# Fitting a nanobody to a mixed acidic and nonpolar surface

A surface that mixes carboxylates with hydrocarbon poses an awkward chemical problem: a binder has to cover the nonpolar parts without stripping water from charges it cannot pair. The site here, formed largely by helices and loops of a lipoic acid-binding regulatory protein from Electrothrix, was such a surface. All structures and statements about binding below come from calculation, and none from experiment.

Target sequence (possibly one domain of the protein): MNEKISPKSLKGCKPEIHYPCVWQYKIIGMKRQTVQAALSEKLGDAPYSLSESRTSKQGKYISLNLELTVHNEEQRLYLYSALTADPSIKLVL

Starting nanobody: QVQLQESGGGTVQPGGSLKLSCSAAPERFSRFYTMGWFRQAPGQEREFVAGINKDGTKTYYADSVKGRFTISRDNAMNAVYLQMNSVKAEDTAVYYCAAGFAFAVAPREEDYQYWGQGTQVTVSS

Modelled complex:
């Protein structure tokens, strides 16, 4: 009987992300090859998957889904920042 | 808030050895993917010395220290080390421990989010 962990205490709060977890980043860029080179530089030999989305906006850009395991919130936010700062990447969702 | 503390600095003769240590408080090093050592001599830019990935299986060294310095980590003891052997006068610098969430070890300062205060190493006869 543990009254401290009740479903009611979670009302009005955002769900917590449980780490480690698989996280998906949607990346908008111009060419898969240049995005993949930037990812290789940032991720080294960390395992990830990169797939193209069927939907491309305006035909000028491609949408890519990056999936990988992140181990804590700081790492997740760091990768978001590093990707958005890369000149070969137009947008990260 | 993570704080990194270097220790083990001091004066050493050319050809001698010195071991630097770095500890993180209050958190364990296992939260960081990358740990590294940088150094800065007076009037010079800070330069990469050595780096190590999360589980210690990949290490990287600046050419100037390769074969003489060894980086290691012990995540259970919350420690990172720099063993300095065959030291030279040009190794005189303030040595900084650094920690980051980058997935890959790289000699780029922007990949390290936390830095220690530095410990002085002086190589002199």
């Amino acid at each position: 009987m543990n009254e401290k962990i009740s479903p009611k205490s979670l009302k009005g709060c955002k769900p917590e992300i449980h780490y480690p977890c698989v996280w998906q980043y949607k990346i908008i860029g111009m060419k898969r090859q240049t995005v993949q080179a930037a990812l290789s530089e940032k991720l080294g030999d960390a395992p990830y998957s990169l797939s193209e989305s069927r939907t491309s906006k305006q035909g000028k850009y491609i949408s890519l889904n990056l999936e990988l395991t992140v181990h804590n919130e700081e790492q997740r936010l760091y990768l978001y920042s590093a990707l958005t700062a890369d000149p070969s990447i137009k947008l990260v969702l | 808030q993570v704080q990194l503390q270097e220790s083990g600095g001091g004066t050493v003769q050319p050809g001698g050895s010195l071991k630097l240590s770095c500890s993180a408080a209050p958190e364990r090093f296992s939260r960081f993917y990358t740990m590294g050592w940088f150094r800065q001599a007076p009037g010079q830019e800070r330069e990469f010395v050595a780096g190590i990935n999360k589980d210690g299986t990949k290490t990287y060294y600046a050419d100037s220290v390769k074969g003489r310095f060894t980086i290691s980590r012990d995540n259970a003891m919350n420690a990172v080390y720099l063993q300095m052997n065959s030291v030279k006068a040009e190794d005189t610098a303030v040595y900084y421990c650094a920690a980051g969430f980058a997935f890959a070890v790289a000699p780029r300062e922007e990949d390290y989010q936390y830095w220690g205060q530095g410990t002085q190493v002086t190589v002199s006869s």

Residues are numbered sequentially along each chain, without an antibody numbering scheme. A script chose the mutations, all in the nanobody, and each mutant was built on and compared with the best design so far, the incumbent. The starting design had no reliable predicted binding mode.

## 1. R108Y

The first mutant replaced an arginine in CDR3, whose partners were still undefined, with tyrosine. The predicted effect was neutral, and the starting design stayed. Trading a charge for an aromatic ring left the placement just as uncertain.

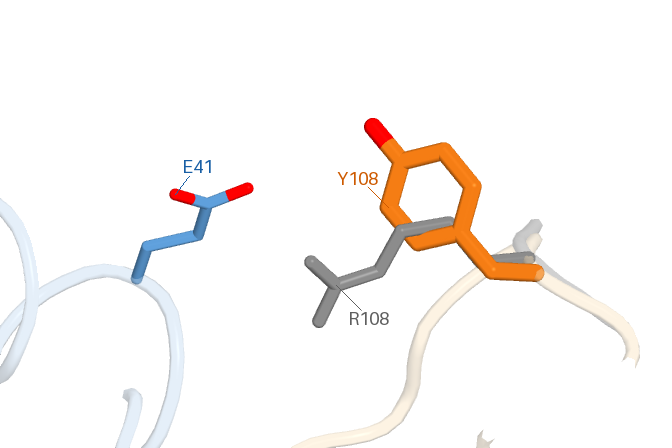
R108Y is shown with target E41, with the old side chain gray, the new one orange and target residues blue. Here and below, any dashes link polar atoms that lie close in one sampled model; a bond that most other predictions lack is treated as absent in the text.

## 2. Y33E+F101N

Aromatic residues in CDR1 and CDR3, neither with assignable contacts, became glutamate and asparagine. The pair underperformed in silico. With the complex still unresolved, the loss could not be traced to any contact or to either mutation.

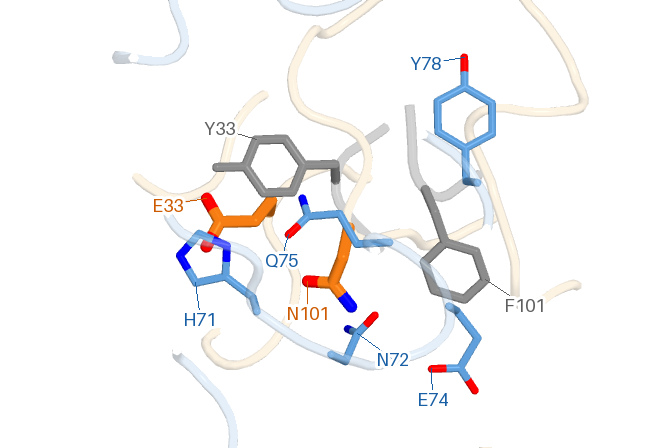
Y33E+F101N is shown with target H71, N72, E74, Q75 and Y78.

## 3. A104R

A104 in CDR3, also without known partners, was exchanged for arginine. The calculation strongly favored this mutant, and it became the incumbent.

A well-defined complex now emerged. R104 formed a salt bridge with target E41, hydrogen-bonded to its backbone and lay along the stretch from E41 to G44. Arginine offers both a long aliphatic stem and a charged, hydrogen-donating tip, and that combination probably anchored the loop where a methyl group could not.

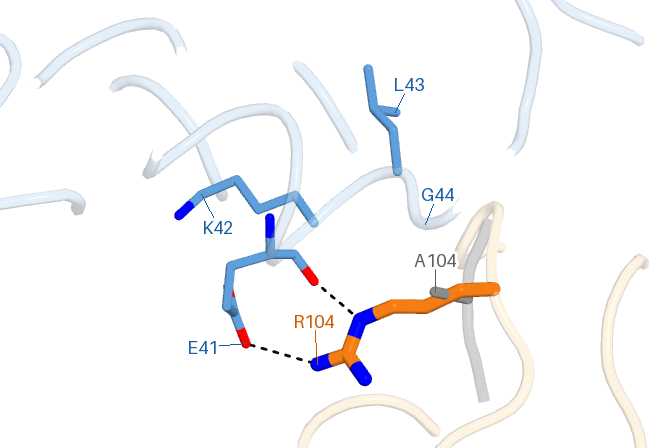
A104R is shown with target E41, K42, L43 and G44.

## 4. K58R+F103L

K58 in CDR2 had formed a salt bridge with target D45, while F103 in CDR3 had rested against target L43, A46, L68, Q75 and L79. The double mutant was inferior by the score.

R58 kept the bridge and added contact with D45 and A46. The smaller L103 retained L43, L68 and Q75 but let go of A46 and L79. This mutant alone could not say which change was responsible.

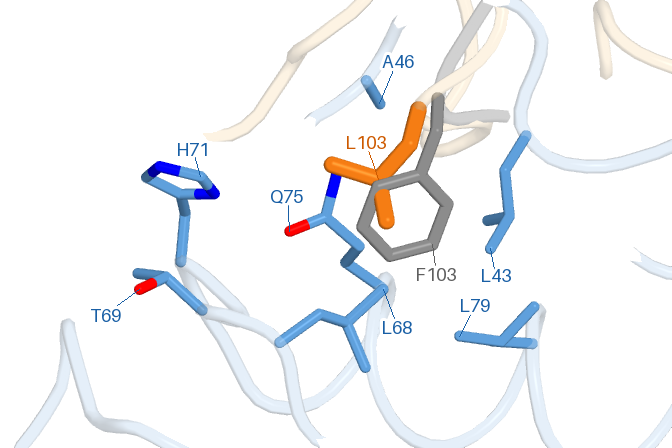
F103L is shown with target L43, A46, L68, T69, H71, Q75 and L79.

## 5. F101R

The ring of F101 in CDR3 had lain against target E74, Q75 and Y78, with its backbone hydrogen-bonded to Q75. Arginine here was predicted to diminish binding sharply.

The model no longer settled on a binding mode. Although target E74 offered a negative charge nearby, a flexible cation was apparently no substitute for a broad nonpolar face against this helix.

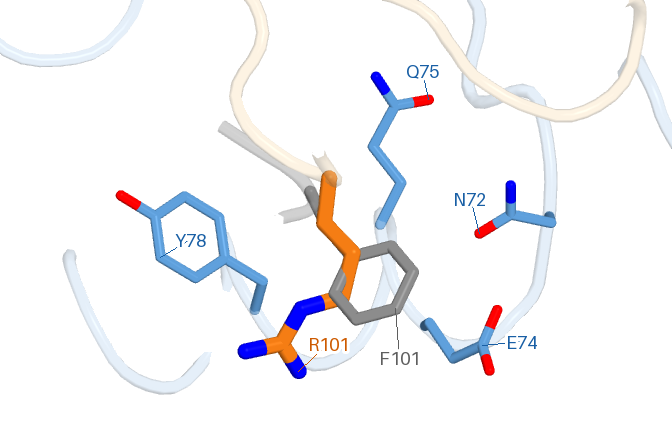
F101R is shown with target N72, E74, Q75 and Y78.

## 6. K58R+D111E

Both mutations conserved charge, one at the salt bridge to target D45, the other in CDR3, where D111 had hydrogen-bonded to target Y78. The mutant scored level with the incumbent and was not kept. R58 and E111 each reproduced the old interaction, consistent with an unchanged result, although opposing effects could also have cancelled.

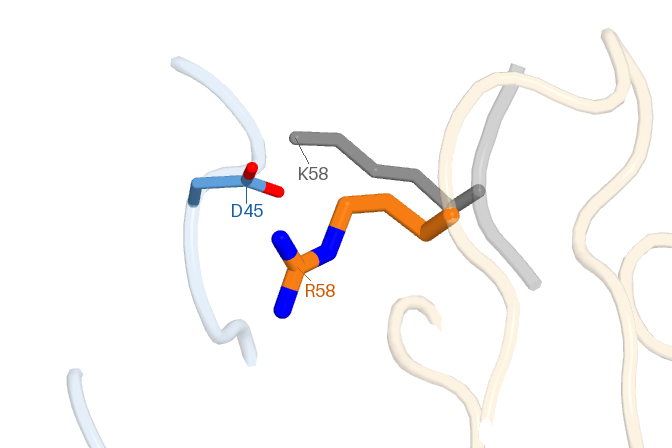
K58R is shown with target D45.

## 7. K58R

This time only the lysine paired with target D45 was replaced. The predicted effect was negative.

R58 preserved the salt bridge and pressed against D45, but F101 lost its backbone hydrogen bond to target Q75, and F103 lost touch with target A46. In this background the bulkier cation may have shifted the nanobody at the expense of CDR3.

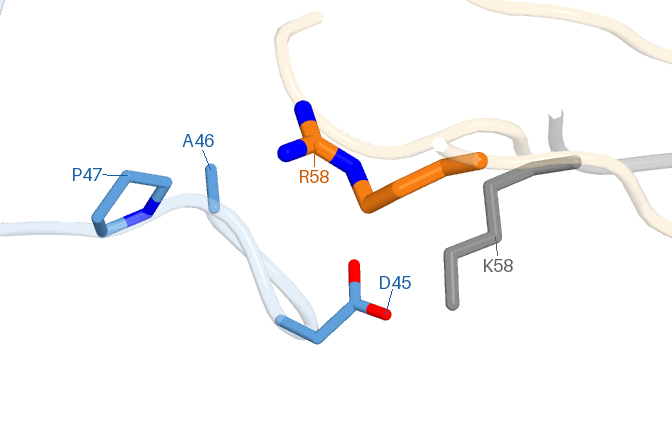
K58R is shown with target D45, A46 and P47.

## 8. R104E

This mutation reversed the charge of the arginine that had gripped target E41 and lain along K42, L43 and G44. It was heavily disfavored by the calculation.

The defined complex disappeared. Glutamate would repel target E41, and its side chain cannot donate a hydrogen bond to a backbone carbonyl, so the result supported the idea of R104 as an electrostatic anchor.

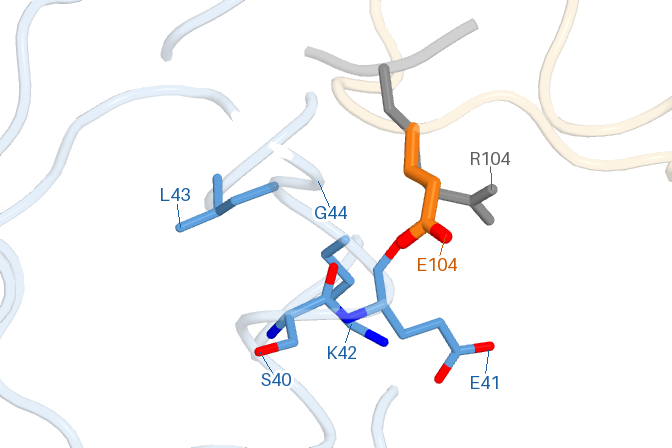
R104E is shown with target S40, E41, K42, L43 and G44.

## 9. Y33N+F101H

Y33 had leaned on target H71 and Q75, and F101 on target E74, Q75 and Y78. The mutant underperformed badly in silico.

N33 exchanged its packing for a hydrogen bond to Q75. H101 touched the same residues as phenylalanine but lacked the backbone hydrogen bond, and nanobody R31 lost its packing against target E74. Smaller, more polar side chains probably covered this patch less well, though the two effects could not be separated.

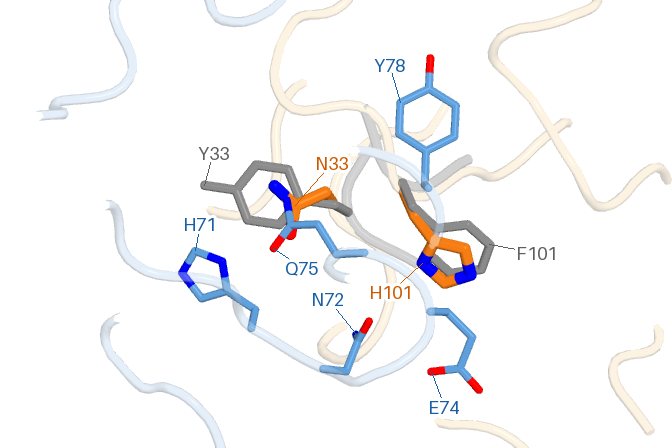
Y33N+F101H is shown with target H71, N72, E74, Q75 and Y78.

## 10. P107R+D111E

In CDR3, P107 had made no persistent contact with the target, while D111 had hydrogen-bonded to target Y78. This pair was predicted to boost binding and was carried forward with A104R.

R107 found no lasting partner either, and E111 gave up the hydrogen bond and sat near the like charge of target E41. Elsewhere, Y33 gained a hydrogen bond to target H71, and R104 lost its packing against E41 while keeping the salt bridge. These contacts did not readily explain the gain. Altered loop geometry or extra positive charge might have helped, but neither mutation was tested alone.

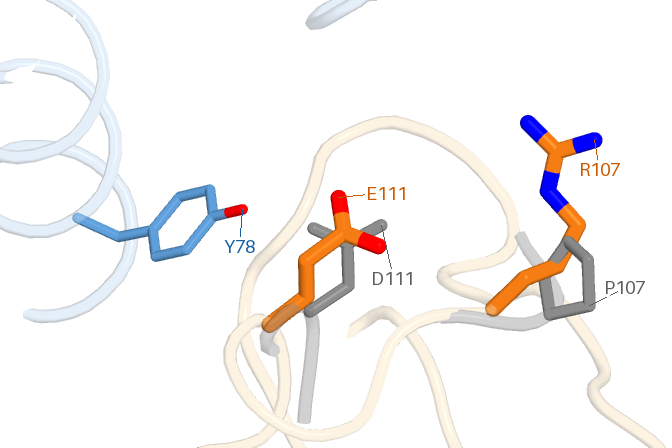
P107R+D111E is shown with target Y78.

## 11. A102P+R108N

Within CDR3, A102 had touched target Y78, and R108 had formed a salt bridge with target E41. The mutant was far inferior by the score.

P102 still met Y78, but N108 had no stable partner. The contacts of nanobody R31 with target N72 and of nanobody Q113 with target Y78 thinned or vanished, and the hydrogen bond from Y33 to target H71 broke. The missing charge, proline's constraint on the backbone, or both could have unsettled the interface.

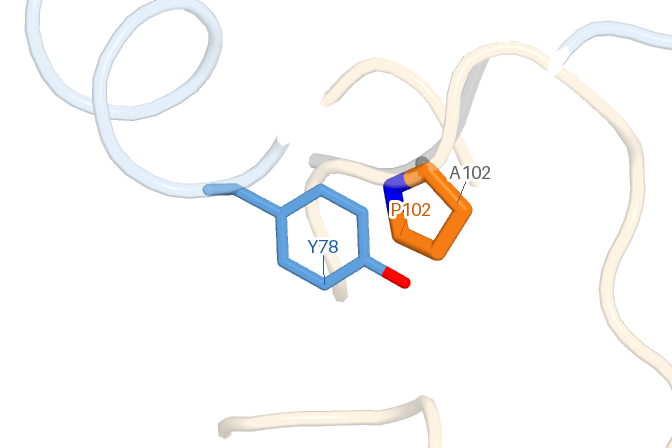
A102P is shown with target Y78.

## 12. K58R

The lysine bridging to target D45 was again changed to arginine, now with R107 and E111 present. The calculation showed no real preference, so lysine stayed.

The bridge survived, while R31 lost its packing against target N72. Either cation could evidently pair with D45, but arginine had brought no predicted advantage in any background tried.

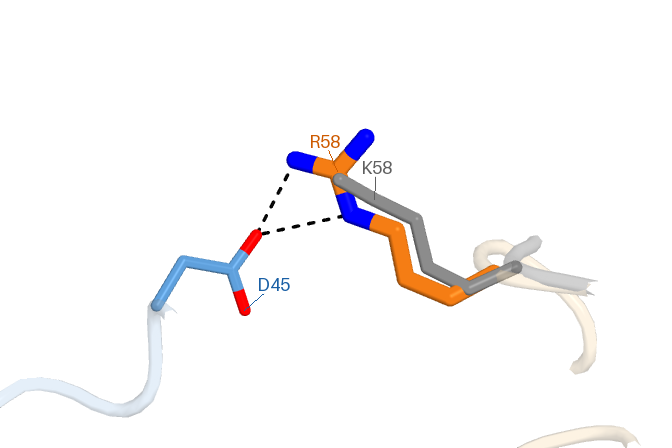
K58R is shown with target D45.

## 13. F103H+R104D

F103 had covered the largely nonpolar patch of target L43, A46, L68, Q75 and L79, and R104 had held target E41 while touching L43 and G44. The predicted effect was strongly negative.

No credible binding mode remained. By analogy with R104E, aspartate facing E41 could have been enough to cause this, so little could be concluded about histidine at 103.

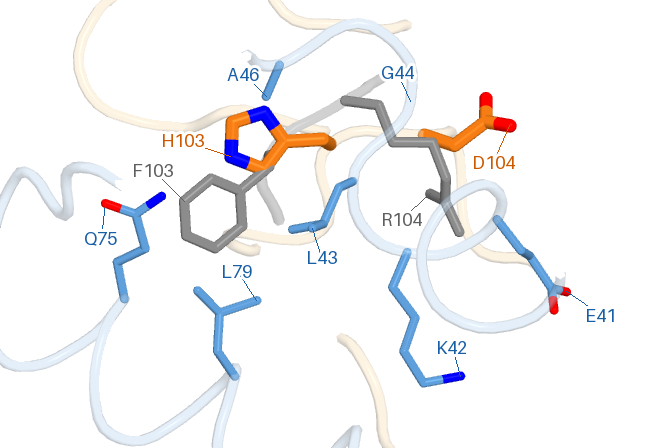
F103H+R104D is shown with target E41, K42, L43, G44, A46, Q75 and L79.

## 14. F103V

The phenylalanine spanning target L43, A46, L68, Q75 and L79 was shortened to valine. The calculation disfavored the change.

V103 reached L43, A46 and Q75 but neither L68 nor L79. R104 picked up target K42, while Y33 lost its hydrogen bond to target H71. Valine is short and branches next to the backbone, and that shape may have seated the loop poorly.

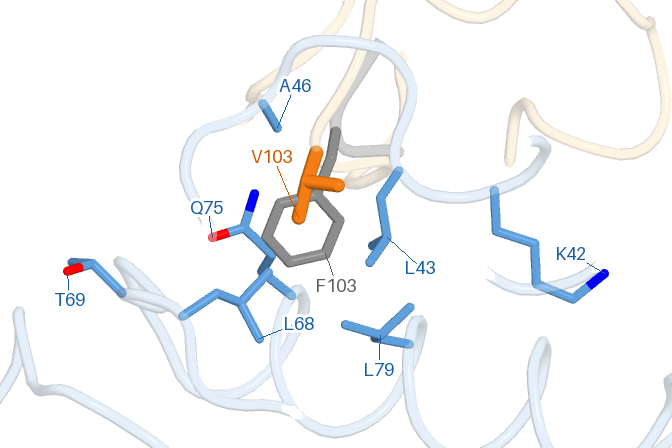
F103V is shown with target K42, L43, A46, L68, T69, Q75 and L79.

## 15. R31S

R31 in CDR1 had formed a salt bridge with target E74, and had both packing contact and a backbone hydrogen bond with target N72. The serine mutant underperformed in silico.

S31 only grazed N72, and R104 lost contact with target L43. The simplest inference was that a short, neutral side chain left E74 without its countercharge.

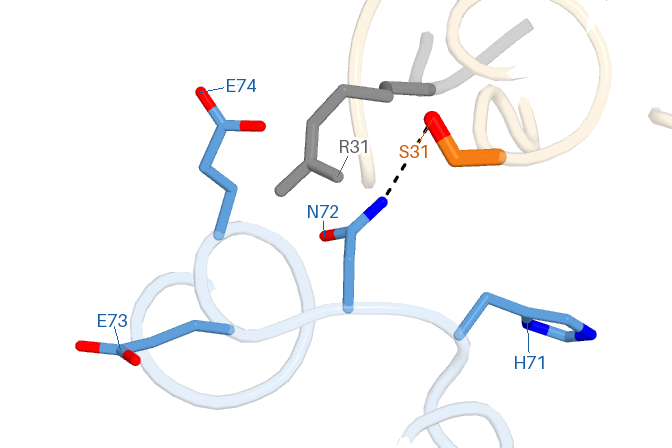
R31S is shown with target H71, N72, E73 and E74.

## 16. F103L

Leucine alone now replaced the ring that had contacted target L43, A46, L68, Q75 and L79. The mutant outperformed the incumbent in silico and took its place.

L103 touched only A46 and Q75. R104 gained target K42, whereas R31 and Y33 lost packing against target N72 and Q75, respectively, so added contact could not explain the result. Leucine is longer than valine and branches farther out, which perhaps allowed an easier fit, and the hydrogen bond from Y33 to target H71 survived. The earlier loss with K58R+F103L might have reflected K58R, itself unfavorable in that background, or the different residues at 107 and 111.

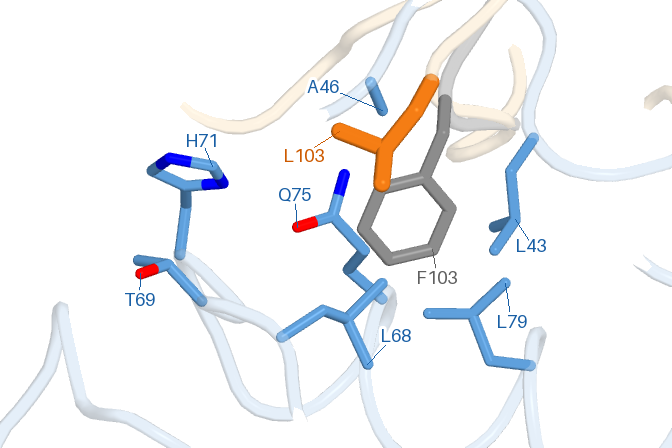
F103L is shown with target L43, A46, L68, T69, H71, Q75 and L79.

## 17. F101L

The same substitution was made at F101, which had lain against target E74, Q75 and Y78 with a backbone hydrogen bond to Q75. It was predicted to diminish binding greatly.

L101 kept all of those interactions, so the identity of its partners did not account for the drop. A flat phenyl ring probably complemented the surface around target Y78 in a way that a branched aliphatic group could not.

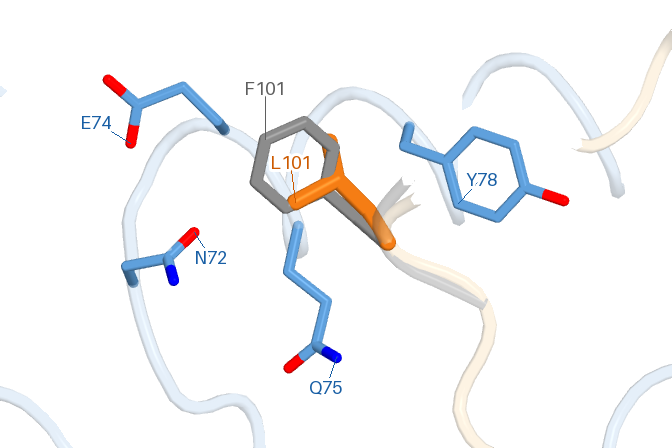
F101L is shown with target N72, E74, Q75 and Y78.

## 18. Y33D

Y33 had both rested on and hydrogen-bonded to target H71. With aspartate there, the design was markedly inferior by the score.

D33 hydrogen-bonded to target N72 instead, and L103 gained contact with target L43. Neither apparently made up for losing the tyrosine's interactions with H71, and another carboxylate may have been unwelcome on this acidic face.

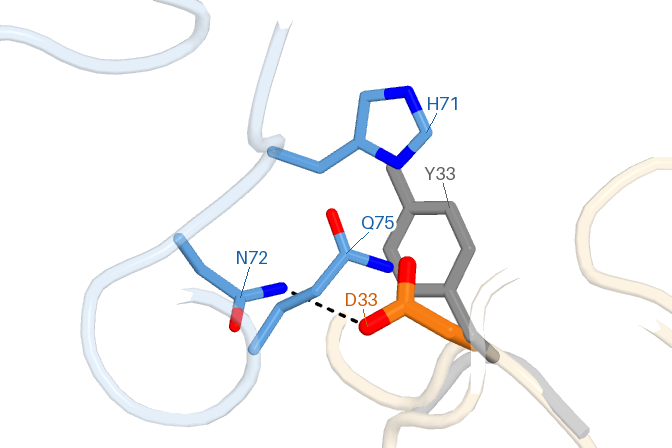
Y33D is shown with target H71, N72 and Q75.

## What the predictions favor against this target

The best design carried F103L+A104R+P107R+D111E. It far outperformed the starting nanobody in silico, and its modelled interface was well defined.

Final nanobody: QVQLQESGGGTVQPGGSLKLSCSAAPERFSRFYTMGWFRQAPGQEREFVAGINKDGTKTYYADSVKGRFTISRDNAMNAVYLQMNSVKAEDTAVYYCAAGFALRVARREEEYQYWGQGTQVTVSS

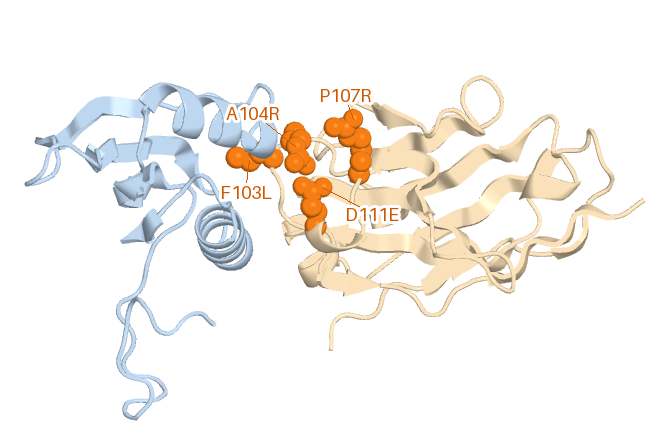
The final complex is shown with the target pale blue, the nanobody pale orange and the side chains that differ from the start as orange spheres.

The predictions favored cations opposite the target's carboxylates. Foremost was R104, which engaged both the side chain and backbone of target E41. R108 also paired with E41, R31 with target E74, and K58 with target D45, where lysine sufficed.

Between those charges, the calculation preferred phenylalanine at 101 against target E74, Q75 and Y78, and tyrosine at 33 against target H71. Position 103 did best with leucine, touching target A46 and Q75, at least alongside R107 and E111. Those two were supported only as a pair, and E111 remained near a like charge. Nanobody A102 and Q113 completed the contact with target Y78.

The changes to avoid, on these predictions, were acids at 104 or 33, replacement of the phenyl ring at 101, valine at 103, serine at 31, and the A102P+R108N combination.